Antibody Fv variants against phosphoribosyl-AMP cyclohydrolase

An arginine in a loop of the target, phosphoribosyl-AMP cyclohydrolase from Chloroherpeton thalassium, lay within reach of both chains of the starting antibody. All structures and binding effects described here came from computation rather than experiment.

Target: MKESEGIDVKLMDIVRFDKNGLIPAITQDYETGKVLMLAYMNKESLEVTLKERKACYWSRSRQELWLKGATSGNFQEVMQISIDCDADAILLKVKQKGGACHVGYYSCFYRQVENDNSSLSICDKLVFDAEEVYGKSNKK

Starting Fv: VH: QVQLVQSGAEVKKPGSSVKVSCKASGGTFTTSTYHWVRQAPGQGLEWIGRIPASNGNANYNQKFKGRATITADKSTSTAYMELSSLRSEDTAVYYCARGSLWLLNAIAYWGQGTLVTVSS VL: QIQLTQSPSSLSASVGDRVTITCSASSSSKYFYWYQQKPGKAPKAWIYYISNLVSGVPSRFSGSGSGTDYTLTISSLQPEDFATYYCQQRIGTISTFGGGTKVEIK

Computed backbone of the complex, before any changes:
Amino acid sequence: MKESEGIDVKLMDIVRFDKNGLIPAITQDYETGKVLMLAYMNKESLEVTLKERKACYWSRSRQELWLKGATSGNFQEVMQISIDCDADAILLKVKQKGGACHVGYYSCFYRQVENDNSSLSICDKLVFDAEEVYGKSNKK
Amino acid sequence: QVQLVQSGAEVKKPGSSVKVSCKASGGTFTTSTYHWVRQAPGQGLEWIGRIPASNGNANYNQKFKGRATITADKSTSTAYMELSSLRSEDTAVYYCARGSLWLLNAIAYWGQGTLVTVSS
Amino acid sequence: QIQLTQSPSSLSASVGDRVTITCSASSSSKYFYWYQQKPGKAPKAWIYYISNLVSGVPSRFSGSGSGTDYTLTISSLQPEDFATYYCQQRIGTISTFGGGTKVEIK
């Protein structure tokens, strides 16, 4: 974000966190426009994201900040940040190597509901082997 | 450069309480989770609990629930652990430690430890 | 409640030996870590998230595992590796440490 050429506002003063101190963040591929994932941020994870230009989320289940890509060193490099019209959601446009999804897909939205509303199909490609990345040498 | 400096050693009588402080410097206090871990003489590591400085909501090892209180003071960048109803088996070195975001919250930065001795 | 059974509790080995330390968990979680501790010192983070070496950890160390069974391996033991090693698992907001494995010179 370039403050010298635009409205002189601090992003932290305009975003609207919900009653739990959270804001949803949609993460999108900067080059292709593909939606990669939805996660949540609190104030502190957004501060880390702005400072480091690497996507940092808040894990609701683990109650901790979560720096995406720390397992592989392939962080989500933040190229652009936008807010929605009510300032209650964040859009991150990122450069990503590897995949956003723990199971190895490029996008966490790798399952598509079929037109009959009763089945799912895989609509994304596997970009890494999750067992190879997370569990190398676990089978000897 | 992250540094955790703990309060000094204490000698306590059974039934009393101890409160150990942990002053953090060289990093951003509010983006971190602080852990308390103890080690009795000749024994292994025992996790007591943790607190994310961002929201102050501590979580505890069930063994210590009801006796341990973990707090964080953002204004002084200091974490605290208080243990009440002390017994001789609570004699241990008490470590304050901080998770690292870059290591997926591995417990990466450790204070020097505080020896608490409980004896009559 | 997380239970970690670390074995062996101690071992004696010679420089150059391959050493394997195991942890069995009561529940599955990939938030699994290893720490090295030398006498009189605080623990050091050693391996994070099953298999990633902390910066400065020698490549002779490796971590692996899945489900409930995890290992730390030293491919060729060196004099500076004589220490106590602890596994640690996190499930949600709760952590526990294994009982430790003391690696001693033979």
């Amino acid at each position: 974000m370039k403050e010298s050429e635009g409205i002189d506002v601090k992003l932290m003063d305009i975003v609207r966190f919900d009653k739990n101190g959270l804001i949803p963040a949609i993460t999108q591929d900067y080059e292709t426009g593909k939606v990669l994932m939805l996660a949540y941020m609190n104030k502190e994870s957004l501060e880390v994201t702005l400072k480091e230009r690497k996507a940092c989320y808040w894990s609701r289940s683990r109650q901790e900040l979560w720096l995406k890509g720390a397992t592989s060193g392939n962080f989500q490099e933040v190229m652009q940040i936008s807010i929605d019209c009510d300032a209650d959601a964040i859009l991150l446009k990122v450069k990503q190597k590897g995949g956003a999804c723990h199971v190895g897909y490029y996008s966490c939205f790798y399952r598509q509901v079929e037109n009959d509303n009763s089945s799912l199909s895989i609509c994304d490609k596997l970009v890494f082997d999750a067992e190879e990345v997370y569990g190398k040498s676990n089978k000897k | 450069q992250v540094q955790l400096v703990q309060s000094g050693a204490e000698v306590k009588k059974p039934g009393s309480s101890v409160k150990v402080s942990c002053k953090a410097s060289g990093g951003t206090f509010t983006t971190s989770t602080y852990h308390w871990v103890r080690q009795a003489p000749g024994q292994g590591l025992e996790w007591i609990g943790r607190i994310p400085a961002s929201n102050g909501n501590a979580n505890y090892n069930q063994k210590f629930k009801g006796r341990a209180t973990i707090t964080a003071d953002k204004s002084t960048s200091t974490a605290y652990m208080e243990l009440s109803s002390l017994r001789s088996e609570d004699t241990a070195v008490y470590y304050c430690a901080r998770g690292s975001l870059w290591l997926l919250n591995a417990i990466a930065y450790w204070g020097q430890g505080t020896l608490v001795t409980v004896s009559s | 409640q997380i239970q970690l059974t670390q074995s062996p509790s101690s071992l004696s080995a010679s420089v150059g030996d391959r050493v394997t330390i195991t942890c069995s968990a009561s529940s599955s979680s990939k938030y699994f870590y290893w720490y090295q501790q030398k006498p009189g010192k605080a623990p050091k983070a050693w391996i994070y998230y099953i298999s990633n070496l902390v910066s400065g950890v020698p490549s002779r160390f490796s971590g692996s595992g899945s489900g409930t069974d995890y290992t730390l391996t030293i491919s060729s033991l060196q004099p500076e590796d004589f220490a106590t090693y602890y596994c640690q698992q996190r499930i949600g907001t709760i952590s526990t440490f294994g009982g430790g494995t003391k690696v001693e010179i033979k």

Binder residues carry H: for the heavy chain or L: for the light chain, and target residues have no prefix. Numbering is sequential along each chain.

The arginine, R62, and its neighbours Q63 and E64 formed a polar stretch, met by H:R50, H:N55, H:N105, L:Y31, L:R90 and L:T93. Beside it, CDR-H3 covered a hydrophobic patch made of V48, L65, L67 and F75. Each round mutated the running best, initially the starting Fv.

1. H:T30R/H:R50Q ranked far worse and was dropped. In CDR-H2, H:R50 had hydrogen-bonded to the backbone of R62 and Q63, while H:T30 in CDR-H1 had only grazed E44. The mutant could not be placed reliably on the target. A shorter glutamine may have failed to reach that backbone, but either mutation could have been responsible.

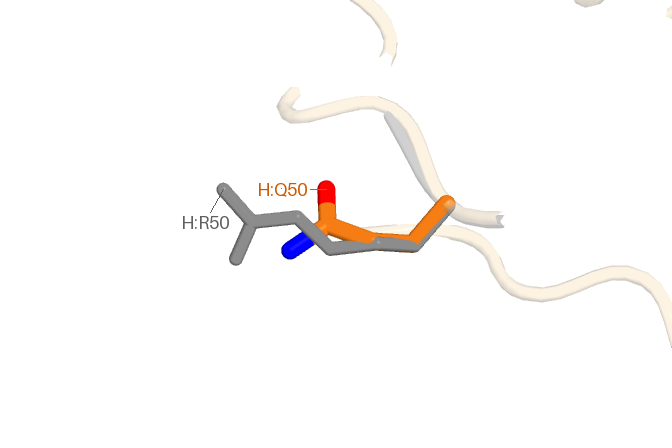
H:R50Q, with the old binder laid onto the new pose, the old side chain gray and the new one orange; target residues, otherwise blue, were too distant to draw. In every panel, a dashed line is a polar contact in that particular model; only those that persist from model to model count as bonds in the text.

2. H:W102F/H:L104G was predicted to strengthen binding and became the running best. In CDR-H3, the tryptophan had lain against E52, K54, L67 and F75, and the phenylalanine kept E52 and L67. Glycine gave up the leucine's packing on T71, whose backbone gained a hydrogen bond from L:N52. Less bulk may have let the Fv settle better, though the two effects were not separated.

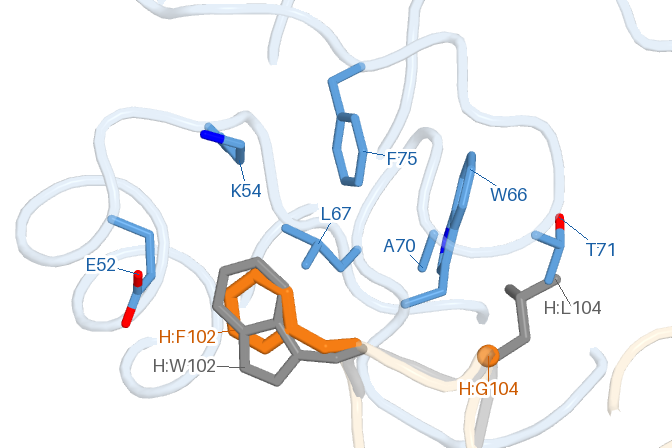
H:W102F/H:L104G with target residues including E52, K54, L67, T71 and F75.

3. H:G104F/L:G92E left computed binding about level and was not kept. The new ring rested on W66, A70 and T71, where glycine had made little contact, while L:92 in CDR-L3 stayed at the fringe of S61 and R62. The extra packing brought no net benefit in this pair.

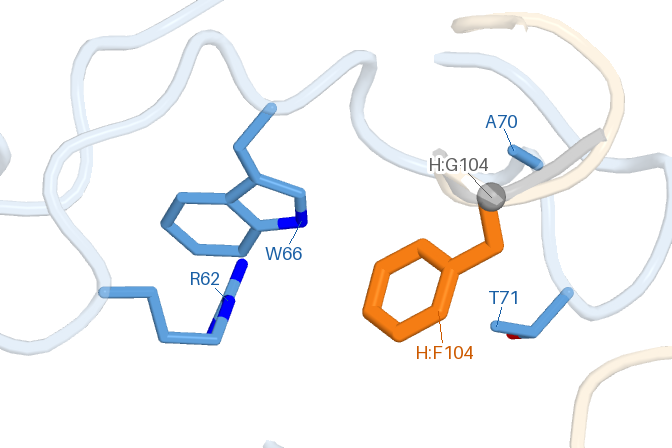
H:G104F with target R62, W66, A70 and T71.

4. H:S32Y/L:G92E ranked slightly better, and both mutations were carried forward. Neither serine nor tyrosine at H:32 touched the target consistently, and L:E92, like the glycine, only brushed S61 and R62. Nearby, H:T30 settled against E44 as H:T31 eased away from E44, V48 and L65. These contacts did not clearly explain the small gain.

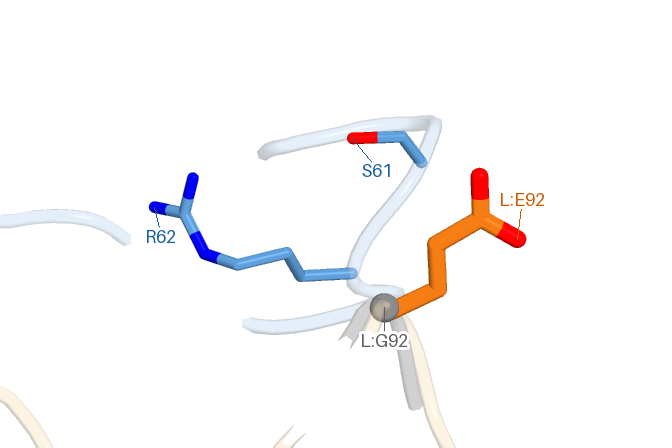
L:G92E with target S61 and R62.

5. With L:Y31R, computed binding went up, giving a new running best. The CDR-L1 tyrosine had hydrogen-bonded to R62 and packed against it. Arginine kept the packing but brought like charges together, normally a penalty. Meanwhile L:R90 moved clear of the R62 charge and bonded to that residue's backbone, a rearrangement that may have outweighed the cost.

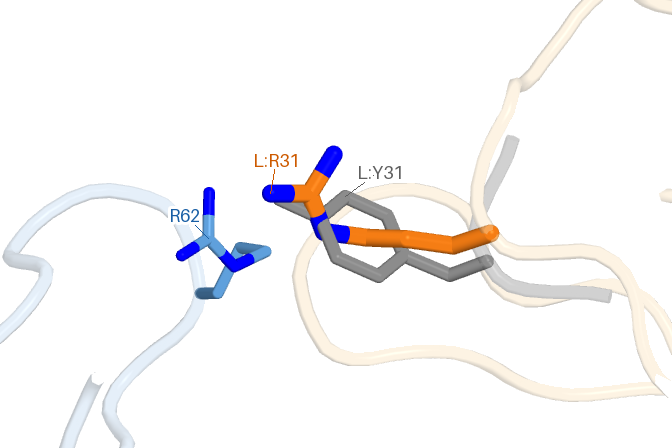
L:Y31R with target R62.

6. H:S54V/L:Y49H was predicted to weaken binding and was discarded. Valine kept the serine's contact with E44 and reached W58, but H:P52 lost its own packing on W58. In CDR-L2, histidine lay against T71 as tyrosine had and added a hydrogen bond. The cost may have come from a nonpolar group beside acidic E44, or from the smaller ring at L:49.

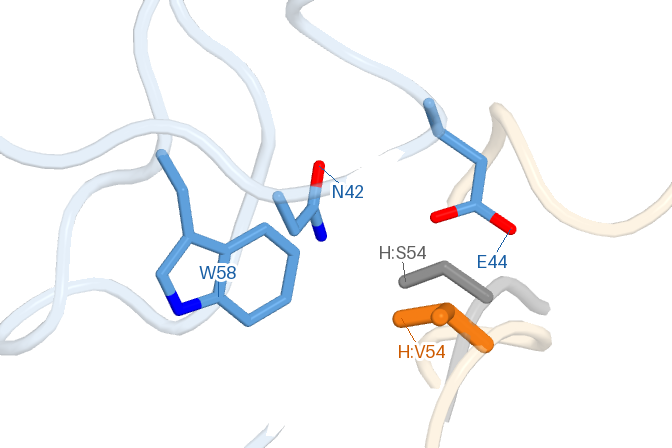
H:S54V with target N42, E44 and W58.

7. H:T31I/L:Y49H ranked worse, so the running best stood. Isoleucine pressed on the helix residues E44 and V48, which threonine had only skimmed. L:H49 again bonded to T71, while L:N52 lost its bond to the T71 backbone. Suspicion fell on the histidine shared with round 6, although it was never tested alone.

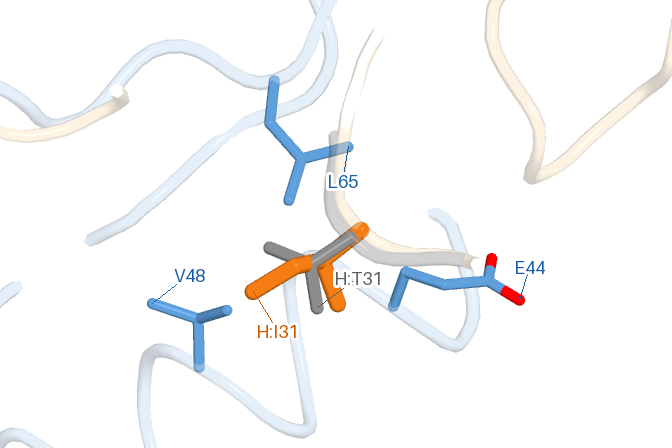
H:T31I with target E44, V48 and L65.

8. H:G104E/L:I50A made little difference to predicted binding and was set aside. Unlike glycine, glutamate packed against A70 and T71 and hydrogen-bonded to the T71 side chain and backbone. Alanine removed a faint contact with Y134. L:N52 lost its T71 bond and H:F102 its packing on E52, so the new contacts may merely have replaced old ones.

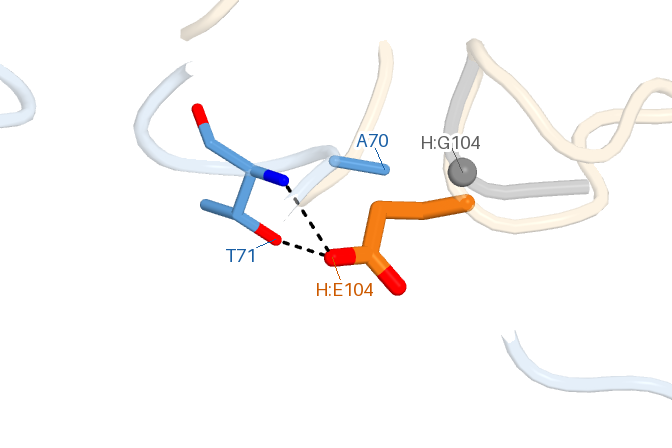
H:G104E with target A70 and T71.

9. H:S54H/L:Y48M sent computed binding down and was not retained. Serine had simply rested on E44, whereas histidine also bonded to it and reached N42. The framework position L:48 remained marginal to A70 and T71. Elsewhere H:F102 came off F75, which it touched in the running best, and L:R90 lost its bond to the R62 backbone, losses that perhaps exceeded the local gain.

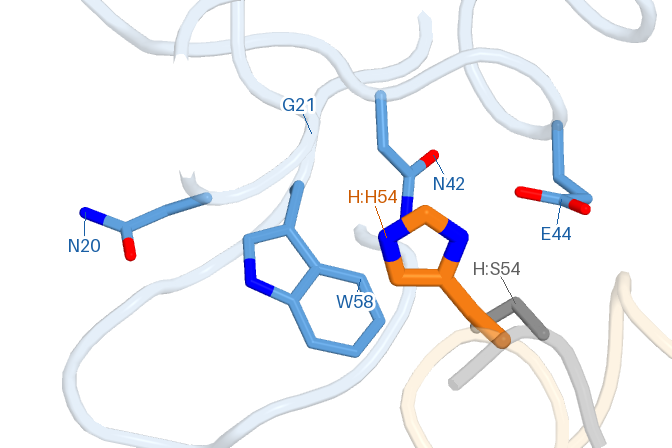
H:S54H with target residues including N42, E44 and W58.

10. H:F102W/L:R31Y, which restored two starting residues, ranked far worse and was dropped. The Fv shifted on the target. Tryptophan touched K54 instead of F75, tyrosine lay on T71 instead of R62, and H:R50 lost its hold on Q63. This agreed with rounds 2 and 5, without showing how much of the loss belonged to the tryptophan.

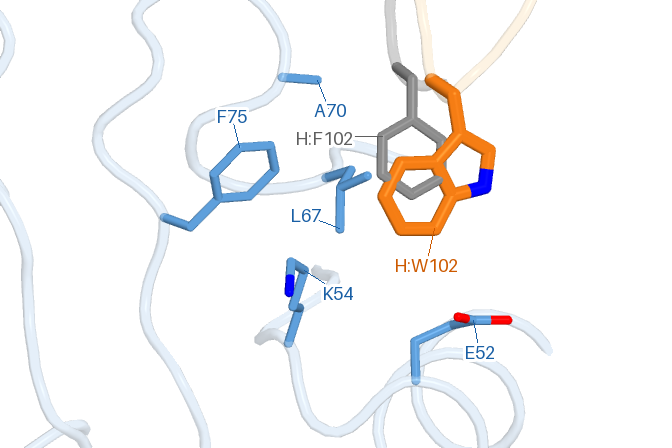
H:F102W with target E52, K54, L67, A70 and F75.

11. H:R50F/H:L101Y ranked about the same, leaving the running best unchanged. Tyrosine covered V48, L65 and L67 as leucine had, consistent with a patch that accepted either large side chain. Phenylalanine stayed against Q63 but could not make the arginine's hydrogen bonds to the backbone. Those bonds therefore seemed dispensable in this pairing, which weakened the explanation offered for round 1.

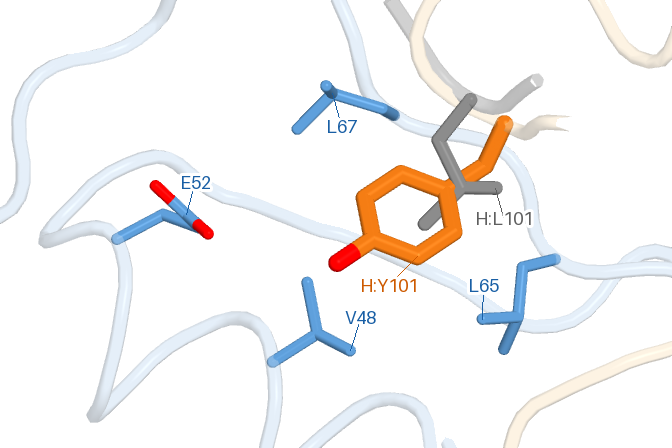
H:L101Y with target V48, E52, L65 and L67.

12. H:N105Y/L:Y49W was predicted to weaken binding greatly and was rejected. No dependable pose emerged. H:N105 had hydrogen-bonded to E64 and the L65 backbone, a job suited to a compact amide lying against a strand. Tyrosine plausibly did not fit there, though tryptophan might also have crowded T71, where L:Y49 had rested.

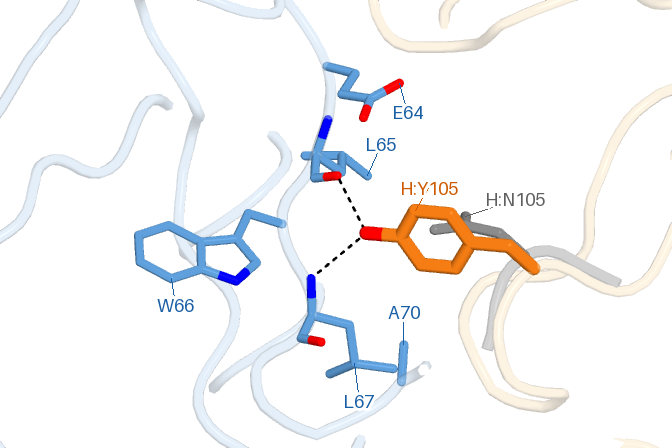
H:N105Y, with the old binder laid onto the new pose, and target E64, L65, W66, L67 and A70.

13. L:E92K left predicted binding essentially unchanged and was not adopted. Lysine, like glutamate, made only glancing contact with S61 and R62. Indifference to a charge reversal suggested that attraction between L:E92 and R62 contributed little.

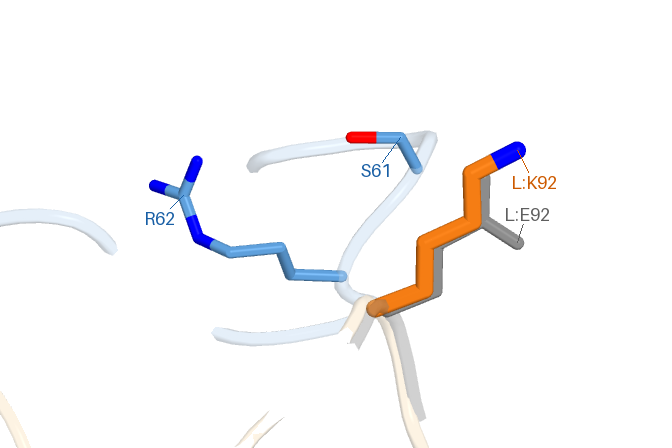
L:E92K with target S61 and R62.

14. With L:E92D, computed binding held about steady, and the running best stayed. Aspartate kept the negative charge on a shorter side chain and remained at the edge of S61 and R62. Reach appeared to matter no more than charge here.

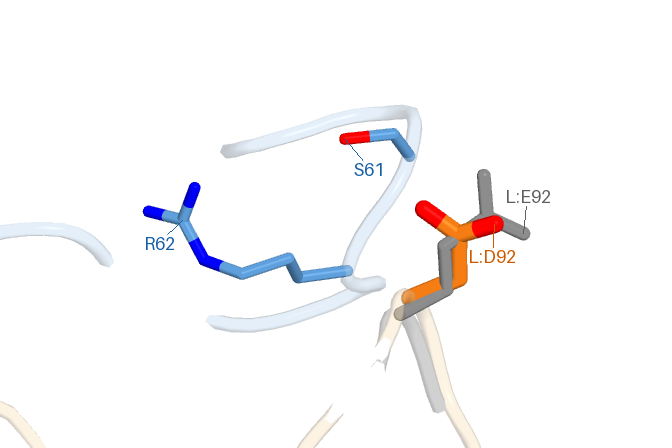
L:E92D with target S61 and R62.

15. H:T30N/L:E92S ranked roughly level with the running best and did not replace it. Asparagine lay against E44 as threonine had, one small polar residue standing in for another. Serine turned the glutamate's slight contact into a hydrogen bond to the S61 backbone, which may have been worth little more than a bond to water.

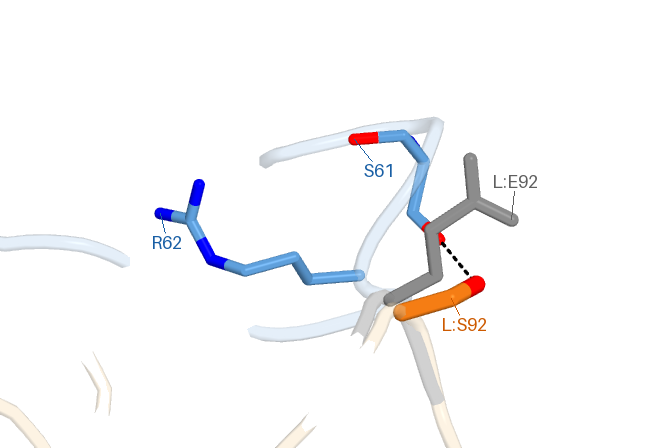
L:E92S with target S61 and R62.

16. H:T30R/H:N105K drove computed binding far down and was discarded. The mutant had no trustworthy pose, although both new positive charges replaced residues that had touched glutamates, E44 and E64. Lysine probably could not reproduce the asparagine's close fit to E64 and the L65 backbone. However, H:T30R had also been part of the large loss in round 1, so the blame remained unresolved.

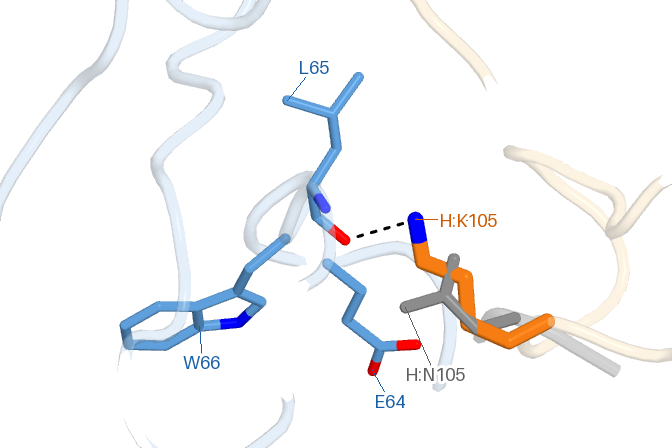
H:N105K with target E64, L65 and W66.

The overall best design came from round 5 and carried H:S32Y/H:W102F/H:L104G/L:Y31R/L:G92E. It ranked far better than the start, and its interface was predicted with moderate confidence.

Final Fv: VH: QVQLVQSGAEVKKPGSSVKVSCKASGGTFTTYTYHWVRQAPGQGLEWIGRIPASNGNANYNQKFKGRATITADKSTSTAYMELSSLRSEDTAVYYCARGSLFLGNAIAYWGQGTLVTVSS VL: QIQLTQSPSSLSASVGDRVTITCSASSSSKRFYWYQQKPGKAPKAWIYYISNLVSGVPSRFSGSGSGTDYTLTISSLQPEDFATYYCQQRIETISTFGGGTKVEIK

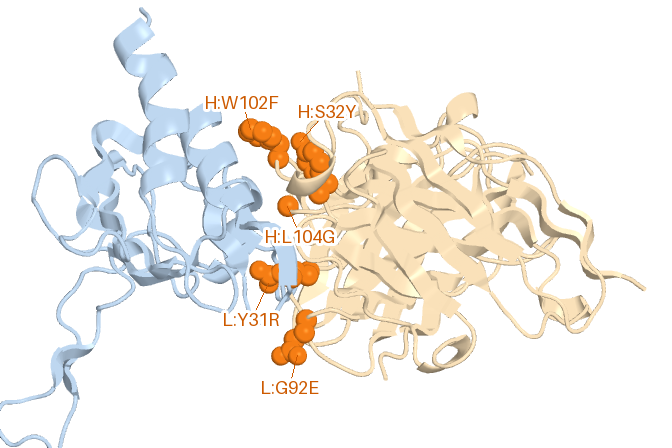
The final complex, with the target pale blue, the binder pale orange and the side chains that differ from the start as orange spheres.

Along the polar stretch from R62 to E64, the predictions favored a compact amide at H:105, bonded to E64 and the L65 backbone, and arginine over tyrosine at L:31, the only improvement traced to a single mutation. L:R90 supplied a salt bridge to E64, and H:N55 and L:T93 met Q63, but none of these was varied. H:50 packed on Q63 as arginine or, alongside H:L101Y, as phenylalanine.

On the hydrophobic patch, the predictions accepted leucine or tyrosine at H:101 and favored designs with phenylalanine over tryptophan at H:102. At the edges, the best-ranked designs kept small polar residues at H:30 and H:54 beside E44, and tyrosine at L:49 against T71. L:92 tolerated either charge, and H:104 took glycine, phenylalanine or glutamate, so small size there did not appear essential.

The changes to avoid, each seen only in paired mutations, were arginine at H:30, glutamine at H:50, valine or histidine at H:54, tyrosine or lysine at H:105, and histidine or tryptophan at L:49. H:T31I and L:Y48M also belonged to pairs that ranked worse. Extra contacts at the edges often came with losses elsewhere, and were not enough by themselves to raise predicted binding.